The target is an archease domain-containing protein from Streptosporangiales.

Target sequence: MVSSGYRAIPRAAGLVVEAWGDSREECLAEAVRAVVDSFAEIGDAVPDGSVEFALAVRDDDALLLTVLDEVIDQIQVEERVPVDVSIDEGTGIAMGEFEIRLATVPLEAVREVGALPEAVQPAGSWFRRESGVWRAHALIEV

Starting minibinder sequence: QRIKLTEEERRERMERTVESDPEARAFNDSLVAALARGESAEAIIARARAQPPSESSSSRSRGLRYFRYLLKRAAQ

Predicted structure:
Amino acid sequence: MVSSGYRAIPRAAGLVVEAWGDSREECLAEAVRAVVDSFAEIGDAVPDGSVEFALAVRDDDALLLTVLDEVIDQIQVEERVPVDVSIDEGTGIAMGEFEIRLATVPLEAVREVGALPEAVQPAGSWFRRESGVWRAHALIEV
Amino acid sequence: QRIKLTEEERRERMERTVESDPEARAFNDSLVAALARGESAEAIIARARAQPPSESSSSRSRGLRYFRYLLKRAAQ
């Protein structure tokens, strides 16, 4: 068993996110945490909302990009901060579908301590399982 | 201490994003056209998310973000 974790590495105009974990879900949650922690202190805020969406293609790179894009949309558009990720590999008509839920808190409930994320770059971002460990790498514009 | 952007600051941020990226603006325009033809916002967003990654993915993401922003403003 490997401990899950993340690193956020500041660069001139952005952020490099690295995350790892024992499962797709755990690793993705750490990637979301890395983005959120770059700009916010959550404190004791408790999730009071969620957003659900589906991705019809079982492509892990696309999953990472879609989730991080939605995280940015939640912050920038909905004024919500994702704090947890749940993934369900669809039980409906199509087996190649991810059903994703982000648990969120109000932006007003957190302490904003850094620049808000603006976009995730597809080039140079990837998400895969290597030797039993899930790893994610993402380039975030801030 | 909590810091929250004003609505004016959010609007300026969103407008700047699409002003600097004509492809993002064009993508948003296509989503607005779909809405005008009667497609639901939920269906439009779902379809936009389902598109496979490509060289234009960043611009599509920005365009979709602006589209969602406009929807939120219209609901207020």
């Amino acid at each position: 068993m490997v401990s899950s974790g993340y690193r956020a590495i500041p660069r001139a105009a952005g952020l490099v996110v690295e995350a790892w974990g024992d499962s797709r879900e755990e690793c993705l949650a750490e990637a979301v945490r890395a983005v959120v922690d770059s700009f916010a202190e959550i404190g004791d805020a408790v999730p009071d909302g969620s957003v659900e969406f589906a991705l019809a293609v079982r492509d892990d790179d696309a999953l990472l990009l879609t989730v991080l894009d939605e995280v940015i949309d939640q912050i920038q558009v909905e004024e919500r901060v994702p704090v947890d990720v749940s993934i369900d590999e669809g039980t409906g008509i199509a087996m190649g579908e991810f059903e994703i839920r982000l648990a969120t808190v109000p932006l007003e409930a957190v302490r904003e301590v850094g620049a808000l994320p603006e976009a995730v770059q597809p080039a140079g971002s990837w998400f895969r399982r290597e030797s039993g460990v899930w790893r994610a790498h993402a380039l975030i514009e801030v | 201490q909590r810091i929250k952007l004003t609505e004016e600051e959010r609007r300026e941020r969103m407008e700047r994003t699409v002003e600097s990226d004509p492809e993002a603006r064009a993508f948003n325009d296509s989503l607005v056209a779909a809405l005008a033809r009667g497609e639901s916002a939920e269906a439009i967003i779902a379809r936009a998310r389902a598109q496979p990654p490509s060289e234009s993915s960043s611009s599509r993401s920005r365009g979709l973000r602006y589209f969602r922003y406009l929807l939120k403003r219209a609901a207020q």

All structures and effects on binding described here are computed, not measured.

The first step gives the binder arginine in place of Met14 and phenylalanine in place of Tyr69, and the modelled interface deteriorates. Met14, in the first helix, rests against the target's Gln76, while Tyr69, in the fourth, grazes the target's Val77. The variant cannot be placed with confidence, so the cause is unclear, and the starting design remains the running best.

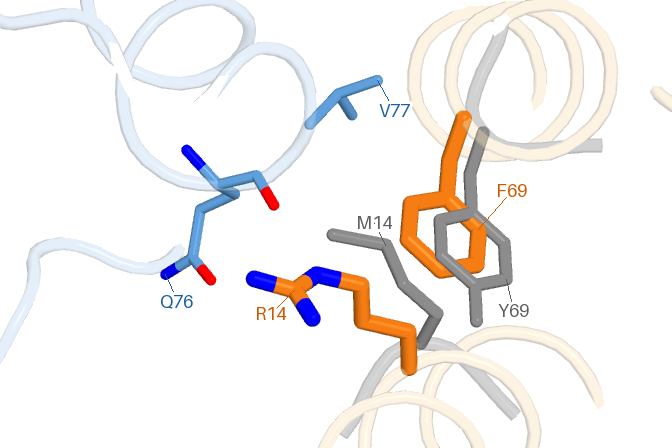
Arginine at 14 and phenylalanine at 69, overlaid on the earlier pose near the target's Gln76 and Val77, with old side chains gray, new ones orange and target residues blue. The close-ups each come from a single predicted structure, whose polar contacts are dashed; a bond that most other predictions lack is treated as absent in the text.

Asparagine in place of Gln1, with lysine in place of Arg68, is computed to be favorable. The binder's first residue only brushes the target either way. In the fourth helix, Arg68 forms salt bridges with the target's Asp73 and Glu78, whereas lysine pairs with Asp73 and Glu70, perhaps a better match for its shorter reach. The binder's Arg49 also gains packing. Both mutations enter the running best.

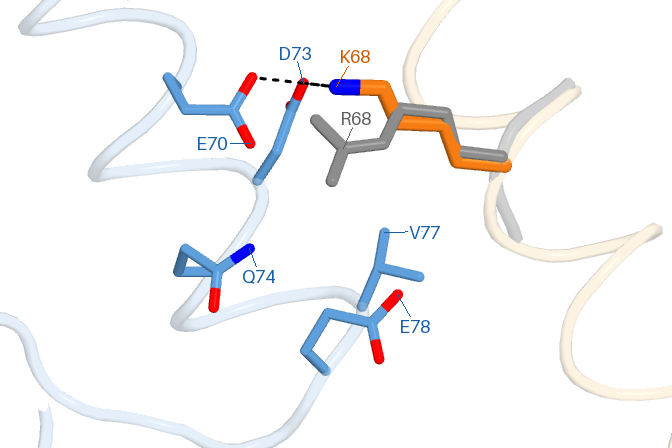
Lysine in place of Arg68, beside the target's Glu70, Asp73 and Glu78.

With tyrosine in place of Arg62 and lysine in place of Arg65, the design underperforms badly in silico. Both sit in the fourth helix. Arg62 pairs with the target's Glu141; Arg65 pairs with the target's Asp73, packs against Ile72, Gln76 and Val77, and hydrogen-bonds to the Glu118 backbone. No reliable pose emerges, but tyrosine lacks the charge, and lysine lacks arginine's broad hydrogen-bonding head.

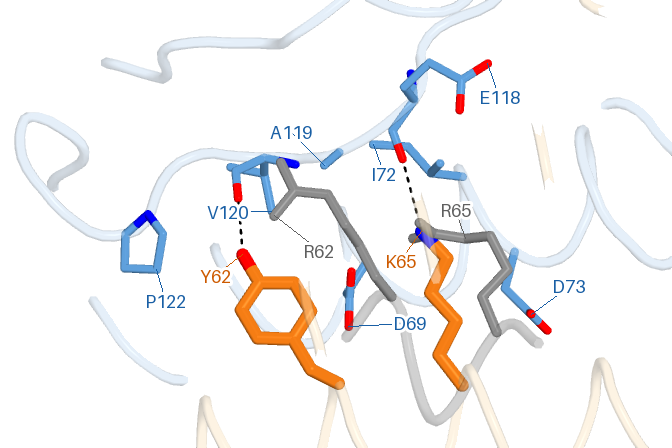
Tyrosine at 62 and lysine at 65, with the target's Asp69, Asp73 and Glu118.

The next step tries lysine in place of Arg65 with tyrosine in place of Arg49, and a much weaker binder is expected. Arg49, in the third helix, pairs with the target's Glu70 and lies against Phe53, Leu55 and Thr66. The new pose is uncertain. Two failures now share lysine at 65, which casts suspicion on it without isolating it.

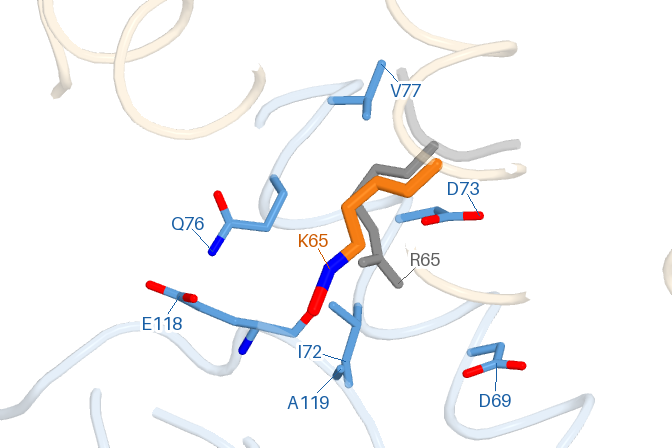
Lysine in place of Arg65, among the target's Ile72, Asp73, Gln76 and Val77.

Aspartate in place of Asn1 and arginine in place of Lys72 are together computed to be unfavorable. Aspartate packs against the target's Arg111 and makes a backbone hydrogen bond with Glu112. Arginine, in the fourth helix, keeps lysine's salt bridge to the target's Glu78 and adds a bond to the Val77 backbone. These apparent gains leave the result unexplained, although the binder's Arg49 and Lys68 lose some packing.

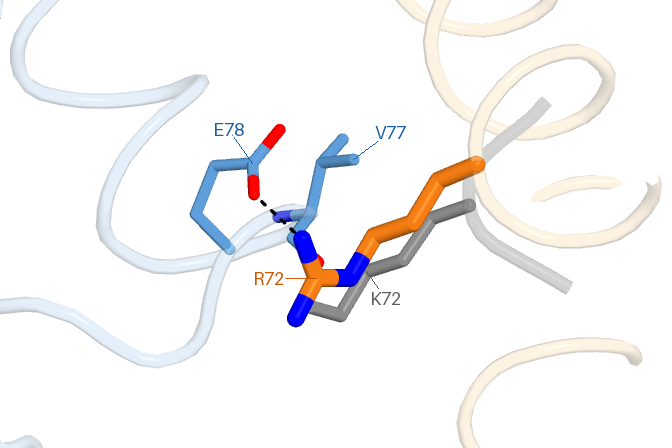
Arginine in place of Lys72, beside the target's Val77 and Glu78.

The modelled interface deteriorates sharply with threonine in place of Ser61 and isoleucine in place of Arg65. Threonine preserves serine's hydrogen bond to the target's Asp69. Isoleucine still packs against the target's Ile72 and Val77, but forfeits the Asp73 salt bridge and the bond to the Glu118 backbone. This suggests that hydrophobic contact alone is insufficient at 65.

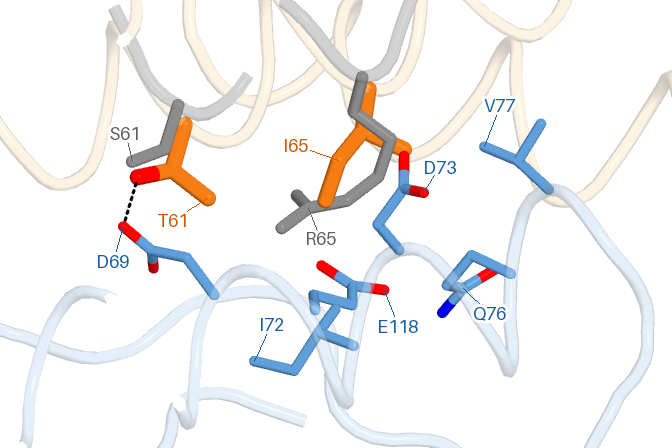
Threonine at 61 and isoleucine at 65, facing the target's Asp69, Ile72 and Asp73.

Tyrosine in place of Arg13, combined with arginine in place of Lys68, underperforms in silico. In the first helix, tyrosine trades a salt bridge with the target's Glu118 for a hydrogen bond and leaves Leu116. Arginine at 68 reproduces lysine's contacts, so the lost charge at 13 is a plausible cause, though reversing the earlier mutation may also matter.

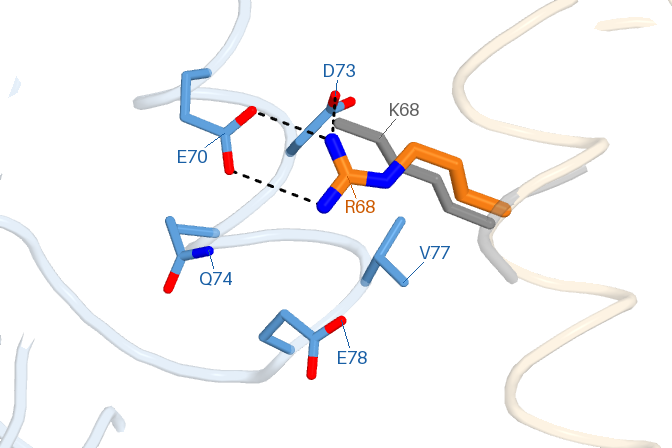
Arginine in place of Lys68, near the target's Glu70 and Asp73.

Threonine in place of Arg49 and histidine in place of Ser61 are computed to be strongly unfavorable. The model finds no dependable pose. Threonine cannot replace the salt bridge to the target's Glu70, and histidine may be too bulky where serine bonds to the target's Asp69.

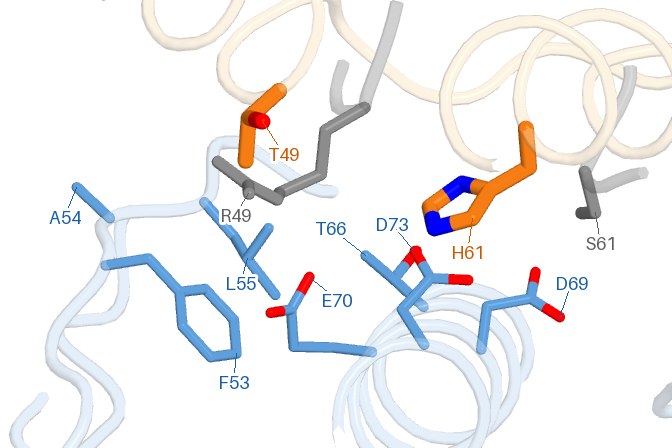
Threonine at 49 and histidine at 61, with the target's Leu55, Asp69 and Glu70.

A design with methionine in place of Lys68 and valine in place of Lys72 is expected to be a far weaker binder. The two lysines pair with the target's Glu70, Asp73 and Glu78. Hydrophobic side chains offer these acids no countercharge, which may explain why the binder no longer docks convincingly.

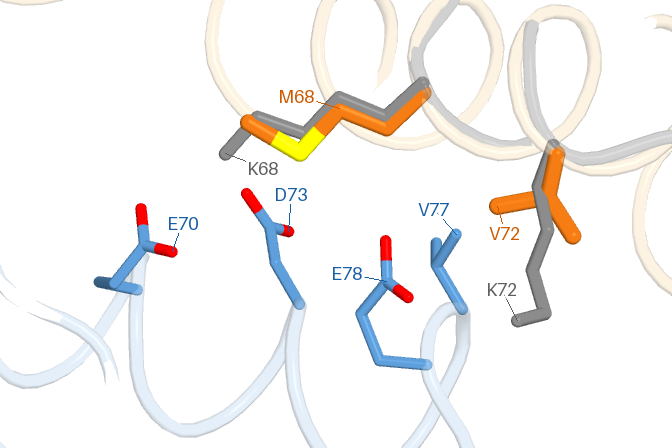
Methionine at 68 and valine at 72, overlaid on the earlier pose by the target's Glu70, Asp73 and Glu78.

With alanine in place of Arg13 and leucine in place of Met14, the modelled interface deteriorates greatly. Alanine gives up arginine's contacts with the target's Gln76, Leu116 and Glu118, and leucine only skims Gln76, where methionine packs. The first helix appears to lose much of its hold.

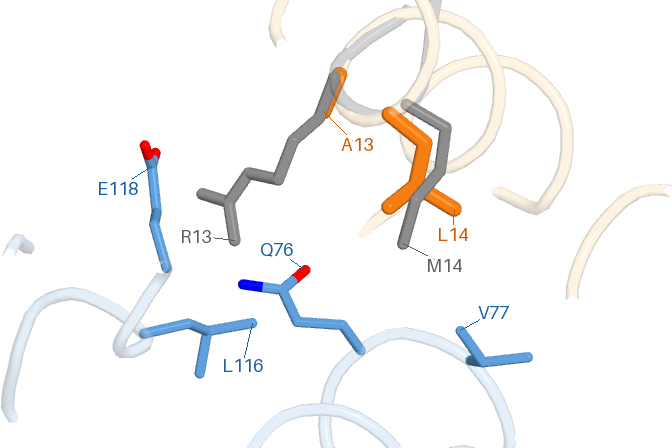
Alanine at 13 and leucine at 14, opposite the target's Gln76, Leu116 and Glu118.

Arginine in place of Lys4, with alanine in place of Ser58, underperforms in silico. Alanine, in the fourth helix, packs against the target's Pro122, which serine merely brushes. Arginine, in the N-terminal loop, loses lysine's salt bridge to the target's Glu108 and finds no lasting partner. Conserving a charge need not conserve its contact.

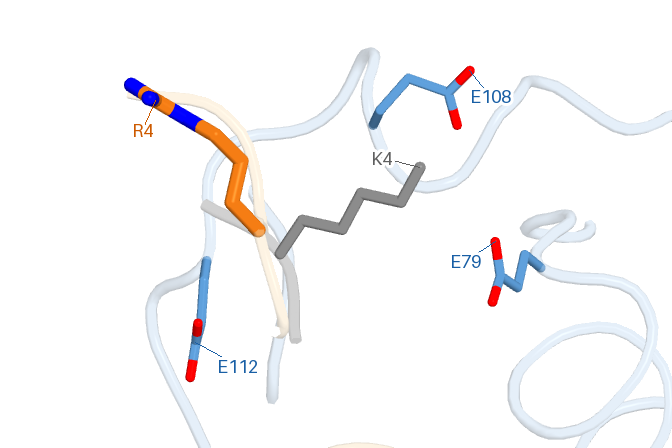
Arginine in place of Lys4, near the target's Glu108 and Glu112.

Histidine in place of Ser61 and valine in place of Tyr69 are computed to be highly unfavorable. Serine bonds to the target's Asp69, and tyrosine in the running best packs against the target's Val77. The variant has no trustworthy pose. Every larger residue tried at 61 has accompanied a steep decline, though always alongside another mutation.

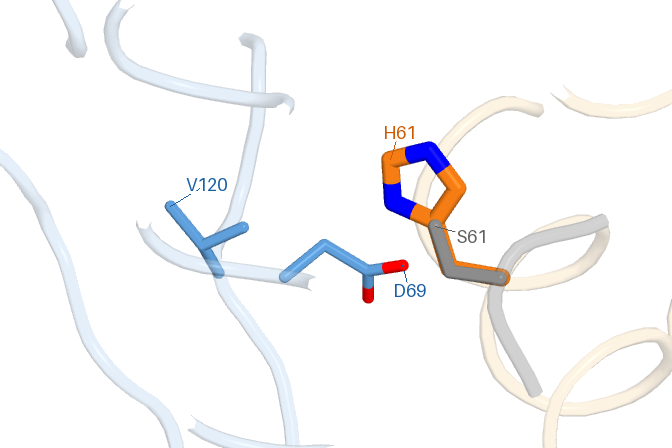
Histidine in place of Ser61, with the target's Asp69 and Val120.

Isoleucine in place of Arg13 and alanine in place of Met14 give what is expected to be a weaker binder. Isoleucine makes only glancing contact with the target's Gln76, alanine makes no steady contact, and the pose shifts. As in the other mutations at 13, the salt bridge to the target's Glu118 disappears.

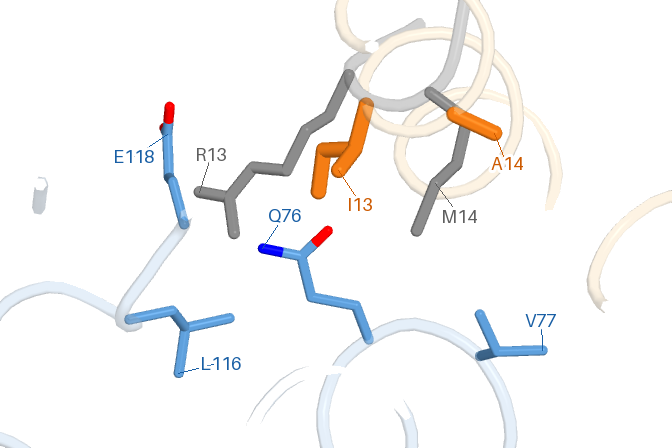
Isoleucine at 13 and alanine at 14, near the target's Gln76 and Glu118.

The following step puts arginine in place of Thr17 and leucine in place of Pro53, and the modelled interface improves greatly. Threonine, in the first helix, has no steady partner, but arginine forms a salt bridge with the target's Glu118. In the loop before the fourth helix, proline touches the target's Ala62 and Leu65, while leucine spreads over Leu65, Thr66 and Asp69. The pose shifts, and both added charge pairing and broader packing may contribute. This becomes the running best.

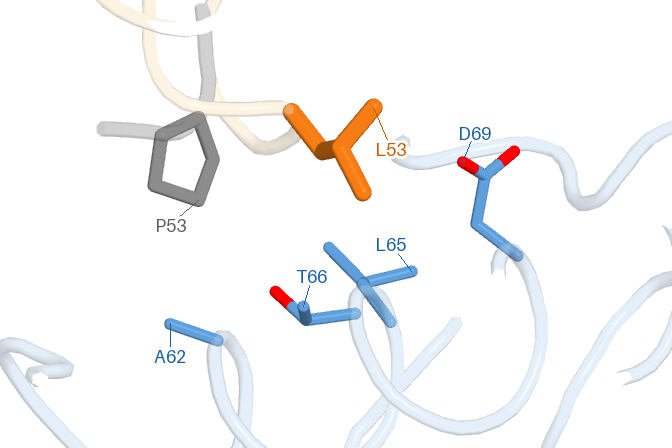
Leucine in place of Pro53, by the target's Ala62, Leu65, Thr66 and Asp69.

Aspartate in place of Arg62, with glutamine in place of Lys68, underperforms severely in silico. Arg62 now bridges the target's Glu118 and Glu141, and Lys68 pairs with the target's Asp73. The variant's placement is uncertain, but aspartate would probably be repelled here, and glutamine cannot form a salt bridge.

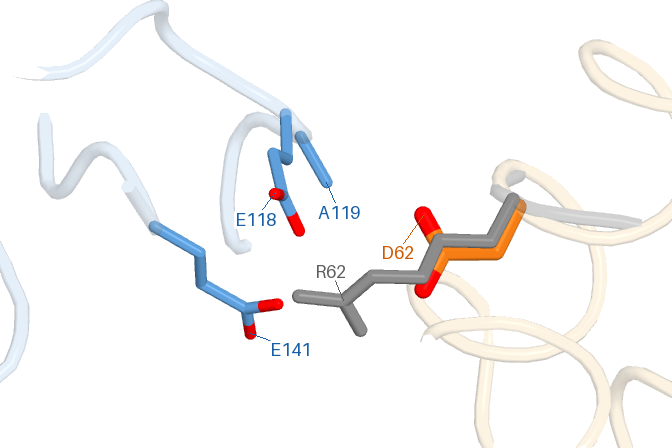
Aspartate in place of Arg62, overlaid on the earlier pose near the target's Glu118 and Glu141.

Methionine in place of Lys4 and aspartate in place of Ser54 are expected to make a much weaker binder. Methionine packs against the target's Leu107 but loses lysine's contacts with the Glu108 backbone and Glu112. Loop position 54 scarcely meets the target either way, although added negative charge may be unwelcome near so acidic a surface.

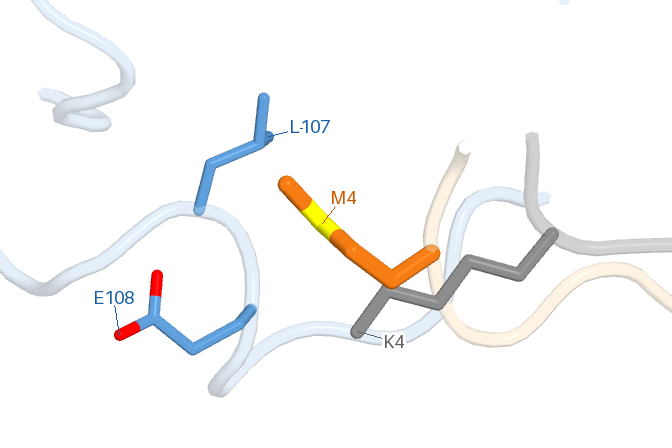
Methionine in place of Lys4, by the target's Leu107 and Glu108, with the old binder overlaid on the new pose.

The modelled interface deteriorates steeply with isoleucine in place of Leu53 and leucine in place of Arg65, and no pose is well supported. Isoleucine's different branching may disturb packing against the target's Leu65 and Thr66. Leucine cannot supply arginine's salt bridges, now made to both Asp69 and Asp73 of the target.

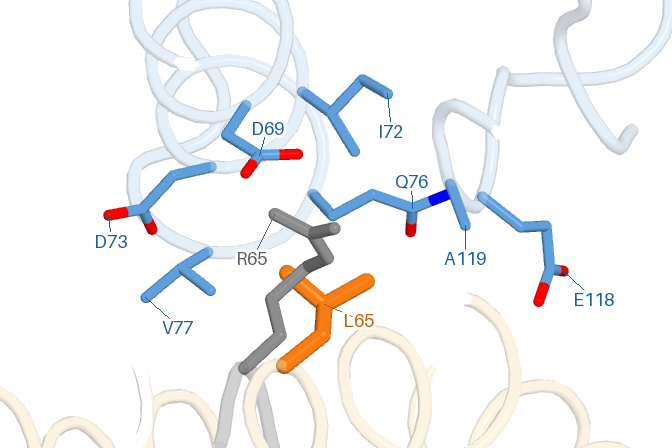
Leucine in place of Arg65, among the target's Asp69, Ile72, Asp73 and Val77.

Asparagine in place of Lys4, with phenylalanine in place of Tyr66, outperforms the running best in silico. Asparagine exchanges lysine's bond to the target's Glu108 backbone for bonds to the backbone of Val110 and Glu112, and the binder's Leu5 also bonds to Glu112. The short amide seems suited to this target loop. Position 66, in the fourth helix, makes no steady contact, though an indirect effect is possible. Both mutations are kept.

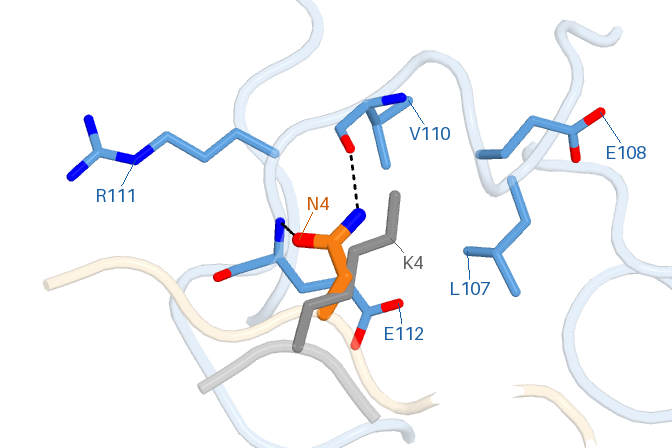
Asparagine in place of Lys4, beside the target's Glu108, Val110 and Glu112.

Glutamine in place of Arg10 and glutamate in place of Pro52 are computed to be very unfavorable. In the first helix, glutamine bonds to the backbone of the target's Gln76 and Val77 but loses arginine's salt bridge to Glu79 and its packing against Leu107 and Leu116. Glutamate, at a loop position that previously just skims the target, brings like charge close to the target's Asp69. The pose shifts and the binder's Asn4 loses its bonds, so the mutations are discarded.

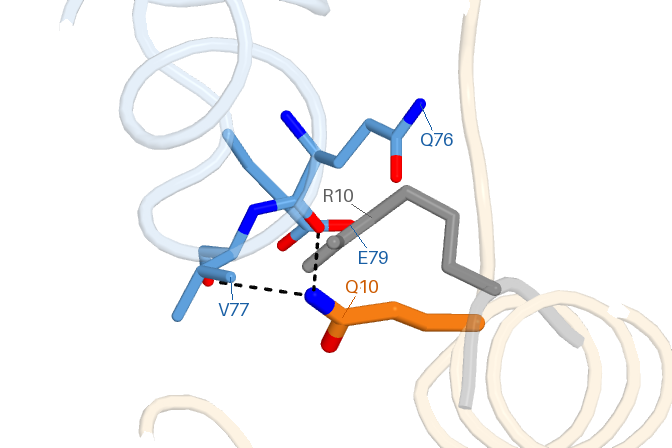
Glutamine in place of Arg10, near the target's Gln76, Val77 and Glu79, with the old binder overlaid on the new pose.

The best design overall carries Asn1, Asn4, Arg17, Leu53, Phe66 and Lys68. It has a confidently modelled interface and is expected to be a far stronger binder than the starting design.

Final sequence: NRINLTEEERRERMERRVESDPEARAFNDSLVAALARGESAEAIIARARAQPLSESSSSRSRGLRFFKYLLKRAAQ

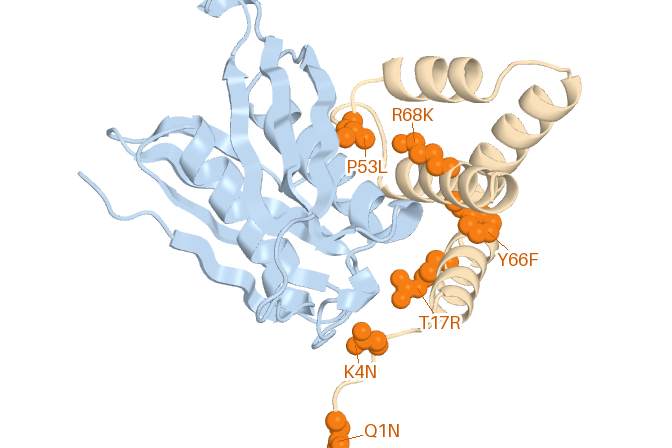
The final complex, with the target pale blue, the binder pale orange and side chains that differ from the start as orange spheres.

Because every step changes two residues, preferences at single positions remain inferences. The predictions favor long, positively charged side chains facing the target's acids. In the binder's fourth helix, Arg65 both pairs with the target's Asp69 and Asp73 and packs against Ile72, Gln76 and Val77. Arg62 serves the target's Glu118 and Glu141, Lys68 its Asp73, and Lys72 its Glu78. From the first helix, Arg10 and Arg17 reach the target's Glu79 and Glu118.

Around these charges, the predictions favor leucine at binder position 53 against the target's Leu65 and Thr66, asparagine at 4 for backbone hydrogen bonds, and a small serine at 61. They disfavor removing the binder's interfacial positive charges, placing acids near the target's own, and treating lysine and arginine as interchangeable.